# Side-chain swaps in a nanobody designed against a GAF domain-containing protein

Target, a GAF domain-containing protein: MNTLLVKQLRALIQDESNLIANLSNVSALLNAHFNQINWVGFYLWDDQDQELVLAPFQGKVACNRIPMGRGVCGSALQQQQTLIVPDVHAFAGHIACDSASRSEIVVPIIIDGHPFGVLDIDAPVTDRFTPEDQALLEACIDELKNVI

Starting binder, a nanobody (VHH): QVQLQESGGGLVQAGGSLRLSCAASERSLSDYYMGWFRQGPGKEREFAAAIYGSGGSAYYADSVKGRFTISRDNDKNTVYLQMNSLKPDDTAVYYCAAADYRRYGRLSKPESYDYWGQGTQVTVSS

The predicted pose of the binder on its target:
């Protein structure tokens, strides 16, 4: 998939080697691209503490740490699969970091078979995210991996 | 600062086994990802194996997968590379390396590592 968003993301990150800078700008780019979202950002895997830790994002204050297998983020990382959650209130084990969030997509970032982090996007309405959004966001993450 | 010293290299016949050790001093290896690289005659330094965090997940280059095993012993502050079914093409200087957990880079890339040992020679005769 080589959409305009994917091309813009590649151009934004390809000459920058600093991870925090790239995660910050990717969060801002995705926040500007997607309508009807209230949070977009990253969590990075901490191998020492065995949990996801808050990284660059756009949105309101969030949870600092999410254990493997907990919440949508921890579940997506554990399963190593993108999760689309139509209604977070119906998701078993949901961690409510922002009470305004109603639906969510989480794309795990796996490097060399090892957990690296997640991209997390929340929306204040149910059923916001589609398989097409999944394919687009996975292509964005593939580009991000190229500079890691 | 972490100081790394490899040992256990030597001459071995094809099909044989060696175990390399990498002892660390001044800092605990529990705070680091660890990797092994090798440089054969006339070749660039290439990735062999890495061991991730406290979970102990390991990642291997395709050329050594199934034959080499990386492990760590935190009590001895040491990382090992068990090399089995050795081939003449495995002849190289083997280096261990350490990367801070917060580098967030690919462990197959030498650039991800902050500290390097001086190397130990492994020679596999046919």
């Amino acid at each position: 998939m080589n959409t305009l968003l994917v091309k813009q993301l590649r151009a934004l990150i390809q000459d920058e080697s600093n991870l925090i800078a790239n995660l910050s700008n990717v969060s801002a780019l995705l926040n500007a691209h997607f309508n009807q979202i209230n949070w977009v950002g990253f969590y990075l895997w901490d191998d020492q503490d065995q949990e996801l830790v808050l990284a660059p994002f756009q949105g309101k204050v969030a949870c600092n740490r999410i254990p493997m297998g907990r919440g949508v983020c921890g579940s997506a990382l554990q399963q190593q699969q993108t999760l689309i959650v139509p209604d977070v209130h119906a998701f078993a084990g949901h961690i409510a970091c922002d009470s305004a969030s109603r639906s969510e997509i989480v794309v795990p970032i796996i490097i060399d078979g090892h957990p690296f982090g997640v991209l997390d996007i929340d929306a204040p309405v149910t059923d916001r995210f589609t398989p097409e959004d999944q394919a687009l966001l996975e292509a964005c993450i593939d580009e991000l991996k190229n500079v890691i | 600062q972490v100081q790394l010293q490899e040992s256990g290299g030597g001459l071995v016949q094809a099909g044989g086994s060696l175990r390399l050790s990498c002892a660390a001093s001044e800092r605990s290896l529990s705070d680091y990802y660890m990797g092994w690289f090798r440089q054969g005659p006339g070749k660039e330094r290439e990735f062999a194996a890495a061991i991730y965090g406290s979970g102990g997940s390991a990642y291997y280059a395709d050329s050594v997968k199934g034959r080499f095993t990386i492990s760590r012993d935190n009590d001895k502050n040491t990382v090992y590379l068990q090399m089995n079914s050795l081939k003449p093409d495995d002849t190289a200087v083997y280096y261990c390396a350490a990367a801070d957990y917060r580098r967030y880079g690919r462990l197959s890339k030498p650039e991800s590592y902050d500290y390097w040992g001086q190397g130990t020679q492994v020679t596999v005769s046919s």

The site on the target combines a hydrophobic patch (L19, L44, F116) with polar loop residues, including D47, Q48 and D112. In the starting design, the binder's CDR1 places D31 and Y33 against target Q48 and D47, respectively. CDR2 reaches target D47, D112 and H114, while CDR3 meets the hydrophobic patch and extends to target Q48, I111, D112, K145 and I148.

All structures and binding outcomes described here are computed, and none has been measured experimentally. Residues are numbered sequentially along each chain, not by an antibody scheme.

## Y33I and Y101F

Swapping in Y33I in CDR1 and Y101F in CDR3 makes predicted binding far weaker than that of the starting design. Binder Y33 originally rests against target D47, and binder Y101 against target Q48; after the swaps, the nanobody cannot be placed reliably. Both positions lose a hydroxyl beside a polar loop, which may leave a poorer chemical match, although their effects cannot be separated. The starting design is kept.

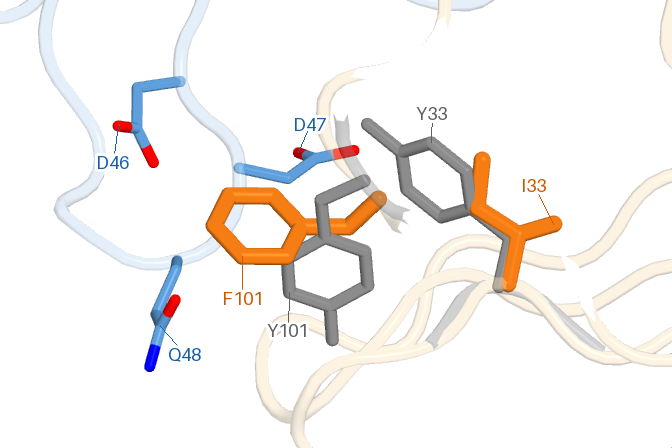
Binder swaps Y33I and Y101F near target D46, D47 and Q48, with old side chains in gray, new ones in orange and target residues in blue. Dashes in these pictures mark polar contacts in a single prediction; some don't hold up in repeat predictions, and the text doesn't count them.

## Y52A and Y59K

The design with Y52A and Y59K, both in CDR2, ranks far worse than the start. Binder Y52 and Y59 lie against target H114 and D112, respectively, and without them no dependable complex emerges. Lysine could in principle pair with aspartate, but any such benefit appears too small to offset the loss of both aromatic rings.

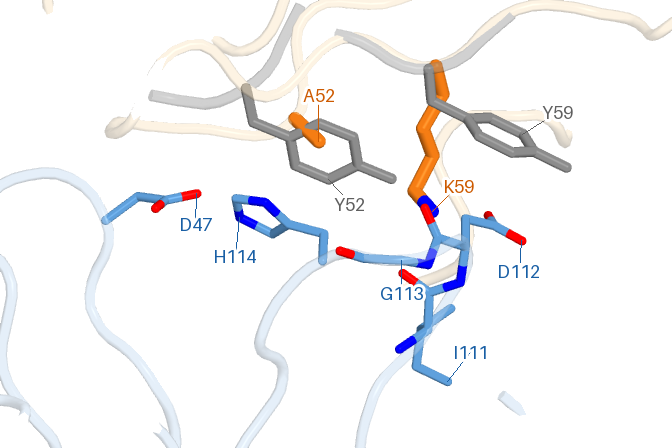
Binder swaps Y52A and Y59K with target D47, I111, D112 and H114.

## G55Y and K109F

With G55Y in CDR2 and K109F in CDR3, predicted affinity falls sharply. In the starting design, binder G55 only grazes target Q50, while binder K109 hydrogen-bonds to the backbone of target I148. The new binding geometry is uncertain. Phenylalanine cannot supply lysine's hydrogen bond, and a bulky tyrosine may crowd CDR2, so either swap could be responsible.

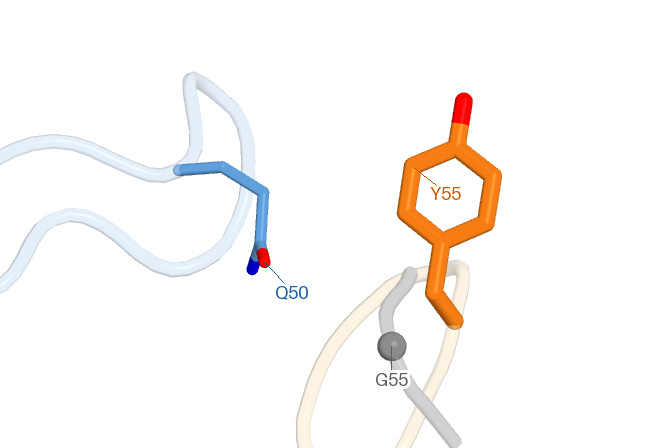
Binder swap G55Y beside target Q50.

## G105K

The single CDR3 swap G105K is predicted to be strongly deleterious. Binder G105 makes light contact with target F116 and I148, and the lysine version finds no well-defined position on the target. A long, charged side chain probably fits poorly beside these hydrophobic residues, or the loop may need a backbone shape that glycine adopts more easily.

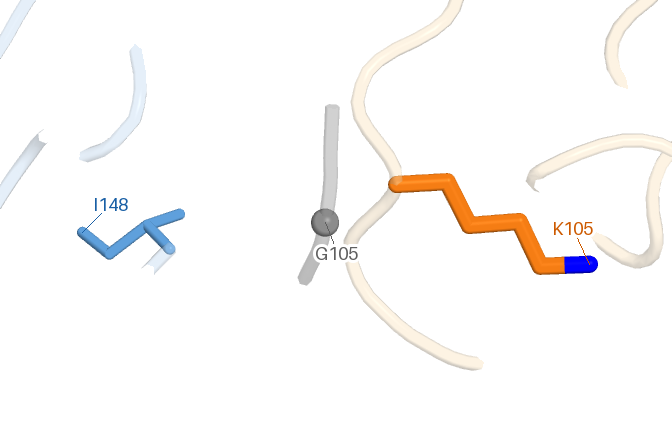
Binder swap G105K beside target I148.

## Y104I and R106T

Combining Y104I and R106T in CDR3 gives a design that underperforms the start in silico by a wide margin. Binder Y104 covers target L19, L44 and F116 and hydrogen-bonds to the backbone of target W45. Binder R106 lies along target I111, forms a salt bridge with target D112 and hydrogen-bonds to the backbone of target K145.

No convincing complex remains after the swaps. Isoleucine lacks tyrosine's ring and hydroxyl, and threonine lacks arginine's reach and charge, so both nonpolar and polar interactions are plausibly lost.

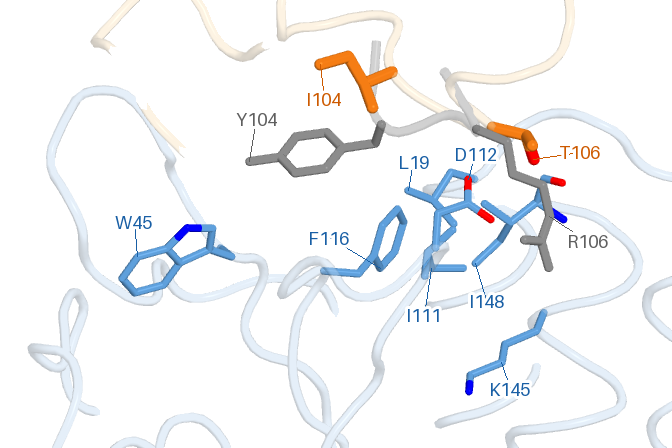
Binder swaps Y104I and R106T among target L19, W45, I111, D112, F116 and K145.

## G53N

G53N in CDR2 is predicted to be roughly neutral. Binder G53 brushes target D47, and the asparagine makes similarly faint contact with target D47 and Q48. The neighboring binder S54 gains backbone and side-chain hydrogen bonds to target D47, but these bring no clear change in rank. Position 53 appears to have room for a side chain, and the start remains the best design so far.

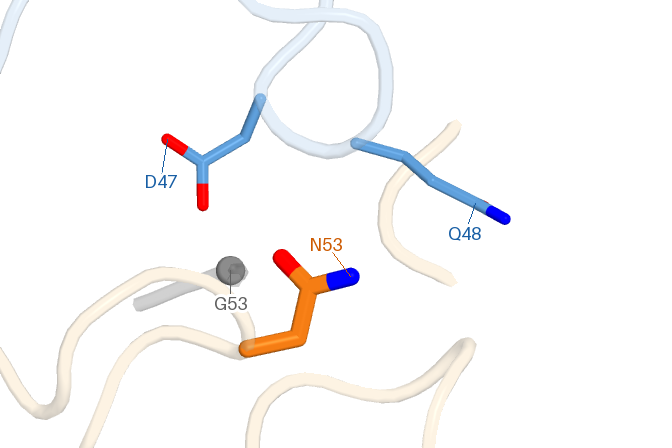
Binder swap G53N beside target D47 and Q48.

## G53A and S57N

Predicted binding is much weaker when CDR2 carries G53A and S57N. Binder G53 and S57 have only marginal contact with target D47 and H114, respectively, yet the altered nanobody has no reliable placement. Because position 53 tolerates the larger asparagine, S57N is the likelier cause, though neither swap is tested alone.

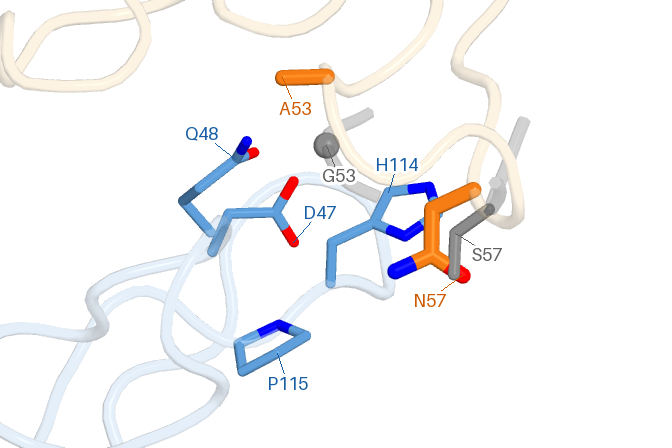
Binder swaps G53A and S57N with target D47, Q48, H114 and P115.

## Y104A and G105S

The CDR3 pair Y104A and G105S ranks far worse than the starting design. Alanine removes the ring that covers the target's hydrophobic patch and the hydroxyl that reaches the backbone of target W45. Serine adds a side chain where binder G105 skims target F116 and I148. The resulting complex is poorly defined, consistent with a need for the tyrosine, the glycine or both.

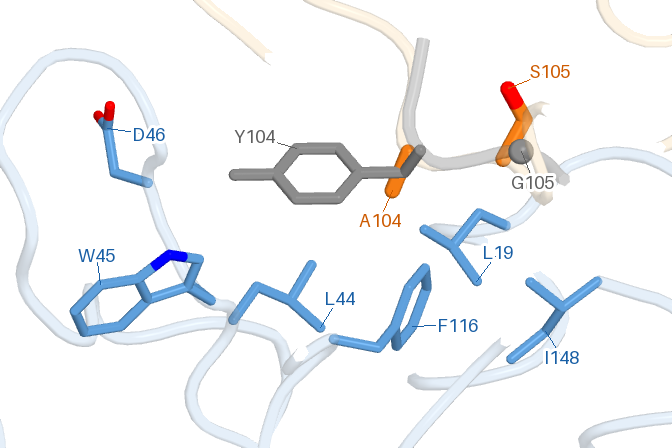
Binder swaps Y104A and G105S among target L19, L44, W45, F116 and I148.

## Y33F and L107E

Y33F in CDR1 together with L107E in CDR3 causes a large fall in predicted affinity. Beforehand, binder Y33 sits against target D47 and binder L107 lightly touches target D112; afterward, the binding mode is unresolved. The new glutamate may repel that nearby aspartate, but the hydroxyl lost at position 33 could also matter.

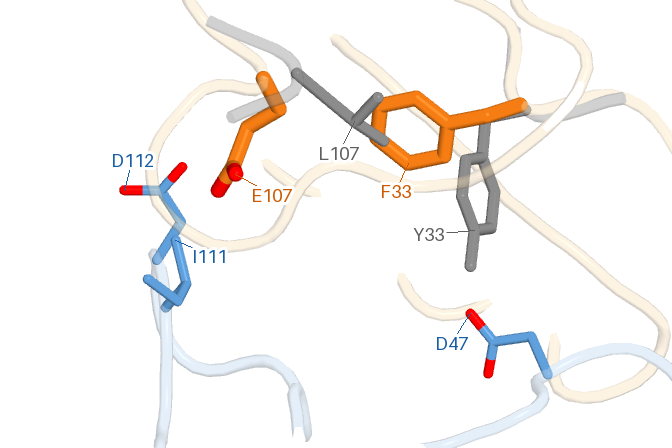
Binder swaps Y33F and L107E with target D47, I111 and D112.

## Y33G and Y52A

Together, Y33G in CDR1 and Y52A in CDR2 are predicted to be highly deleterious. They strip away the rings that meet target D47 and H114, and no trustworthy arrangement of the two proteins remains. Glycine and alanine are probably too small to fill the vacated space.

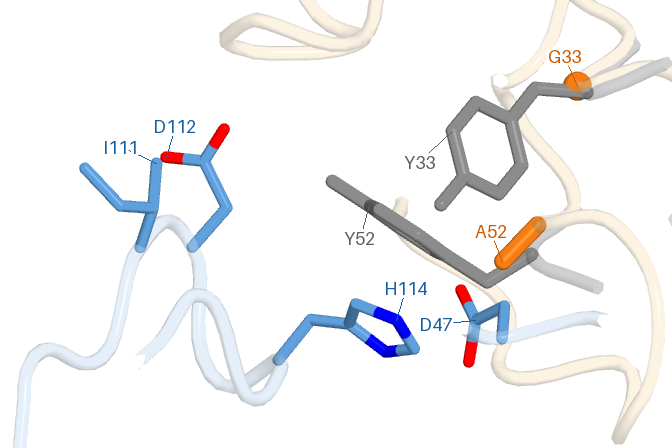
Binder swaps Y33G and Y52A with target D47, I111, D112 and H114.

## Y52V and S57V

A design carrying Y52V and S57V in CDR2 greatly underperforms the start in silico. Both original residues face target H114, binder Y52 closely and binder S57 only at its fringe. The valine version cannot be positioned with confidence. Short, branched, nonpolar side chains may be poor substitutes for a ring and a hydroxyl around this histidine.

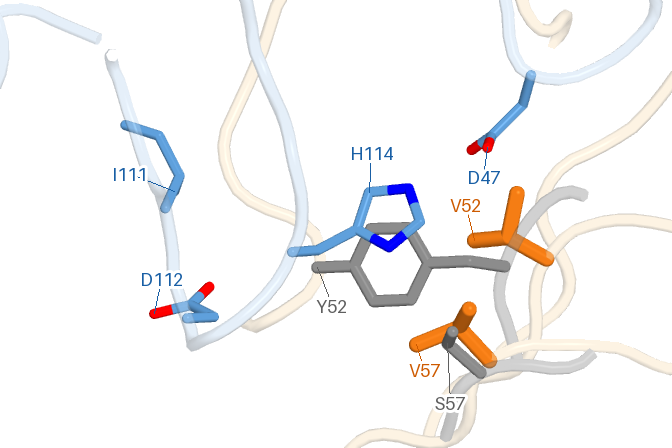
Binder swaps Y52V and S57V with target D47, I111, D112 and H114.

## G53V and E111S

With G53V in CDR2 and E111S in CDR3, predicted affinity rises above that of the start. Where glycine only brushes target D47, binder V53 nestles against it and hydrogen-bonds to it through the binder backbone. Binder S54 also gains a backbone hydrogen bond to the same aspartate.

Valine may add contact surface while steadying CDR2, whereas the neutral asparagine swap at this position gives only faint contact. Binder position 111 has no persistent target contact before or after, although an indirect contribution cannot be excluded. This becomes the best design so far, and both swaps carry forward.

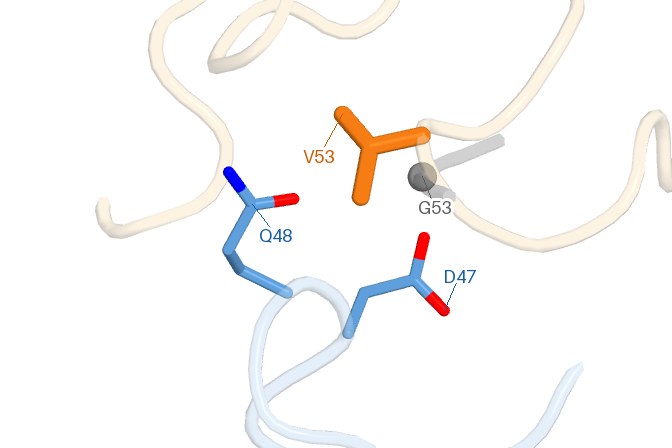
Binder swap G53V beside target D47 and Q48.

## S54T and Y101F

Adding S54T in CDR2 and Y101F in CDR3 makes predicted binding far weaker than in the best design so far. In that design, binder S54 hydrogen-bonds to target Q50 and, through its backbone, to target D47. Binder Y101 lies against target D46 and Q48 and hydrogen-bonds to the former.

Although conservative, the swaps leave the complex ill-defined. Phenylalanine lacks the hydroxyl for the bond to target D46, and threonine's extra methyl group may disturb the fit of CDR2.

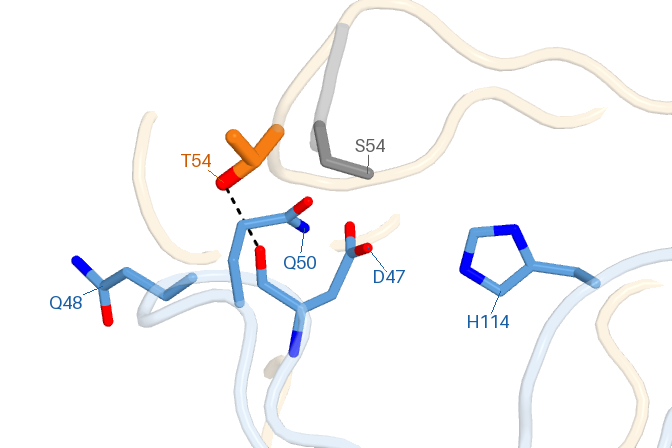
Binder swap S54T with target D47, Q48, Q50 and H114.

## S54K and Y101N

At the same positions, S54K and Y101N yield a design that ranks far worse than the best design so far. No stable prediction of the complex replaces the earlier contacts with target D46, D47, Q48 and Q50. Lysine may be too long for serine's niche despite the nearby negative charge, and asparagine may be too short to stand in for tyrosine. Neither swap is kept.

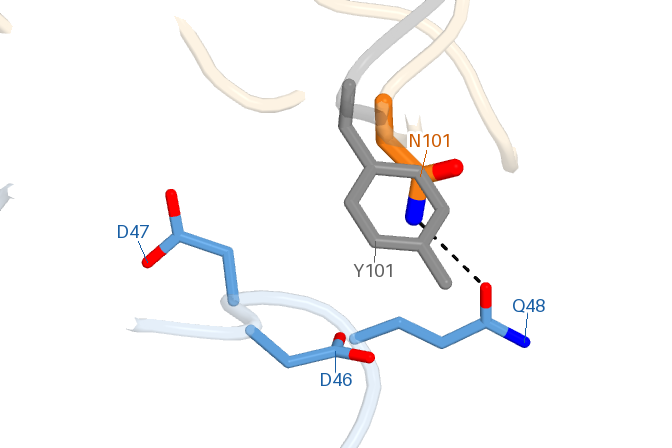
Binder swap Y101N beside target D46, D47 and Q48.

## Y33H

The design with Y33H in CDR1 outperforms the best design so far in silico. Binder H33 rests against target D47 as the tyrosine does, and the backbone of binder S30 gains a hydrogen bond to target Q48. A smaller ring that retains polar groups may suit the aspartate and let CDR1 settle closer. That reading fits the poor results with isoleucine, phenylalanine and glycine here, although each of those comes with a second swap. Y33H carries forward.

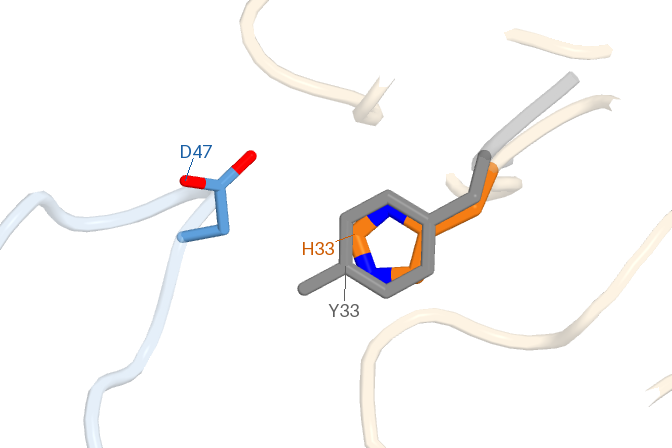
Binder swap Y33H beside target D47.

## L29I

Predicted affinity is essentially unchanged by L29I in CDR1. Neither leucine nor isoleucine at this binder position makes lasting contact with the target, so exchanging these similar side chains probably matters little to the interface. The best design so far retains L29.

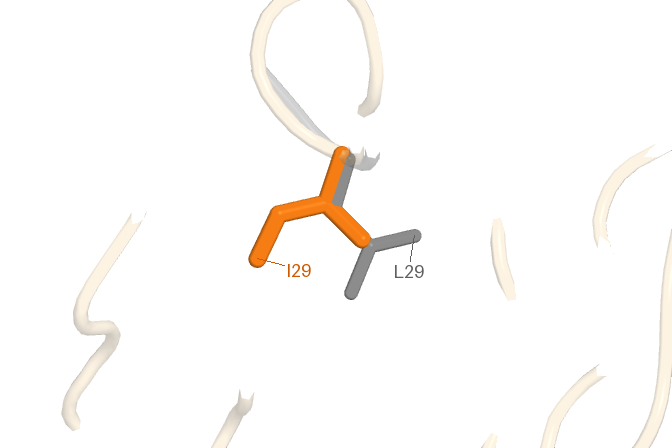
Binder swap L29I, with no target residue close enough to be drawn.

## A58T and A99V

The pair A58T in CDR2 and A99V in CDR3 is predicted to be beneficial. Neither position contacts the target consistently, before or after, so direct contacts do not explain the result. Elsewhere, binder S57 now presses against target H114, and binder S108 gains a hydrogen bond to target D112. The larger, branched side chains may brace the loops, but neither swap can be credited alone. Both are kept.

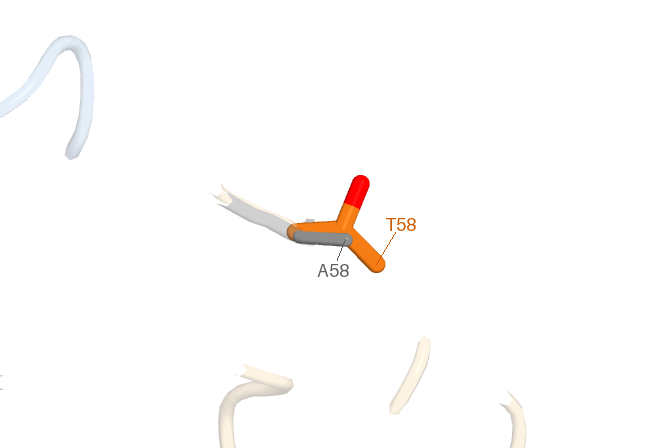
Binder swap A58T, with no target residue close enough to be drawn.

## The final design

The best design overall carries Y33H, G53V, A58T, A99V and E111S. It ranks far better than the start, and its interface is predicted with confidence.

Final binder: QVQLQESGGGLVQAGGSLRLSCAASERSLSDYHMGWFRQGPGKEREFAAAIYVSGGSTYYADSVKGRFTISRDNDKNTVYLQMNSLKPDDTAVYYCAAVDYRRYGRLSKPSSYDYWGQGTQVTVSS

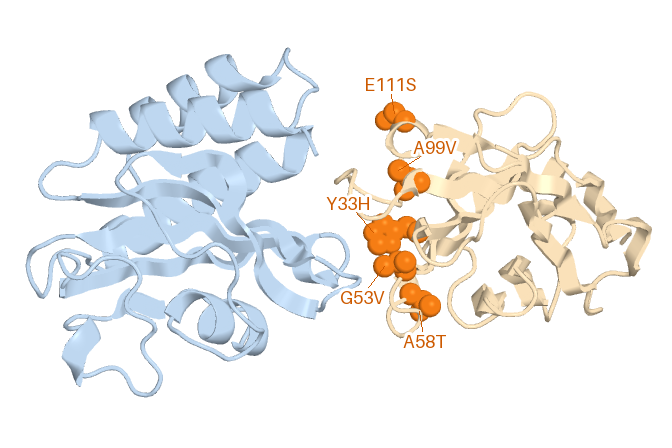
The whole final complex, with the target in pale blue, the binder in pale orange and side chains that differ from the start as orange spheres.

## What this target wants from a binder

The predictions favor a CDR3 that combines nonpolar contact with hydrogen bonds to the target's backbone. Binder Y104 supplies a ring for target L19, L44 and F116 and a hydroxyl for target W45, with glycine preferred over lysine at binder position 105. Long, basic side chains suit binder positions 106 and 109: arginine pairs with target D112, and both reach the backbone at the target's C-terminal end.

At the target's D47 and Q48 loop, the predictions favor histidine at binder position 33 and valine at 53, supported by hydrogen bonds from binder S30, D31 and S54 and by the ring of binder Y101. Tyrosines and small polar residues complete the interface, with binder Y52 and S57 at target H114, and binder Y59 and S108 at target D112. Away from direct contact, threonine at binder position 58 and valine at 99 are favored as a pair.

The predictions argue against replacing the binder's interface tyrosines with small or purely nonpolar residues, removing its basic side chains at 106 and 109, enlarging positions 54, 55, 57 or 105, or placing an acid near target D112. Apart from G105K, these cautions rest on paired swaps, so the cost of each individual change remains an inference.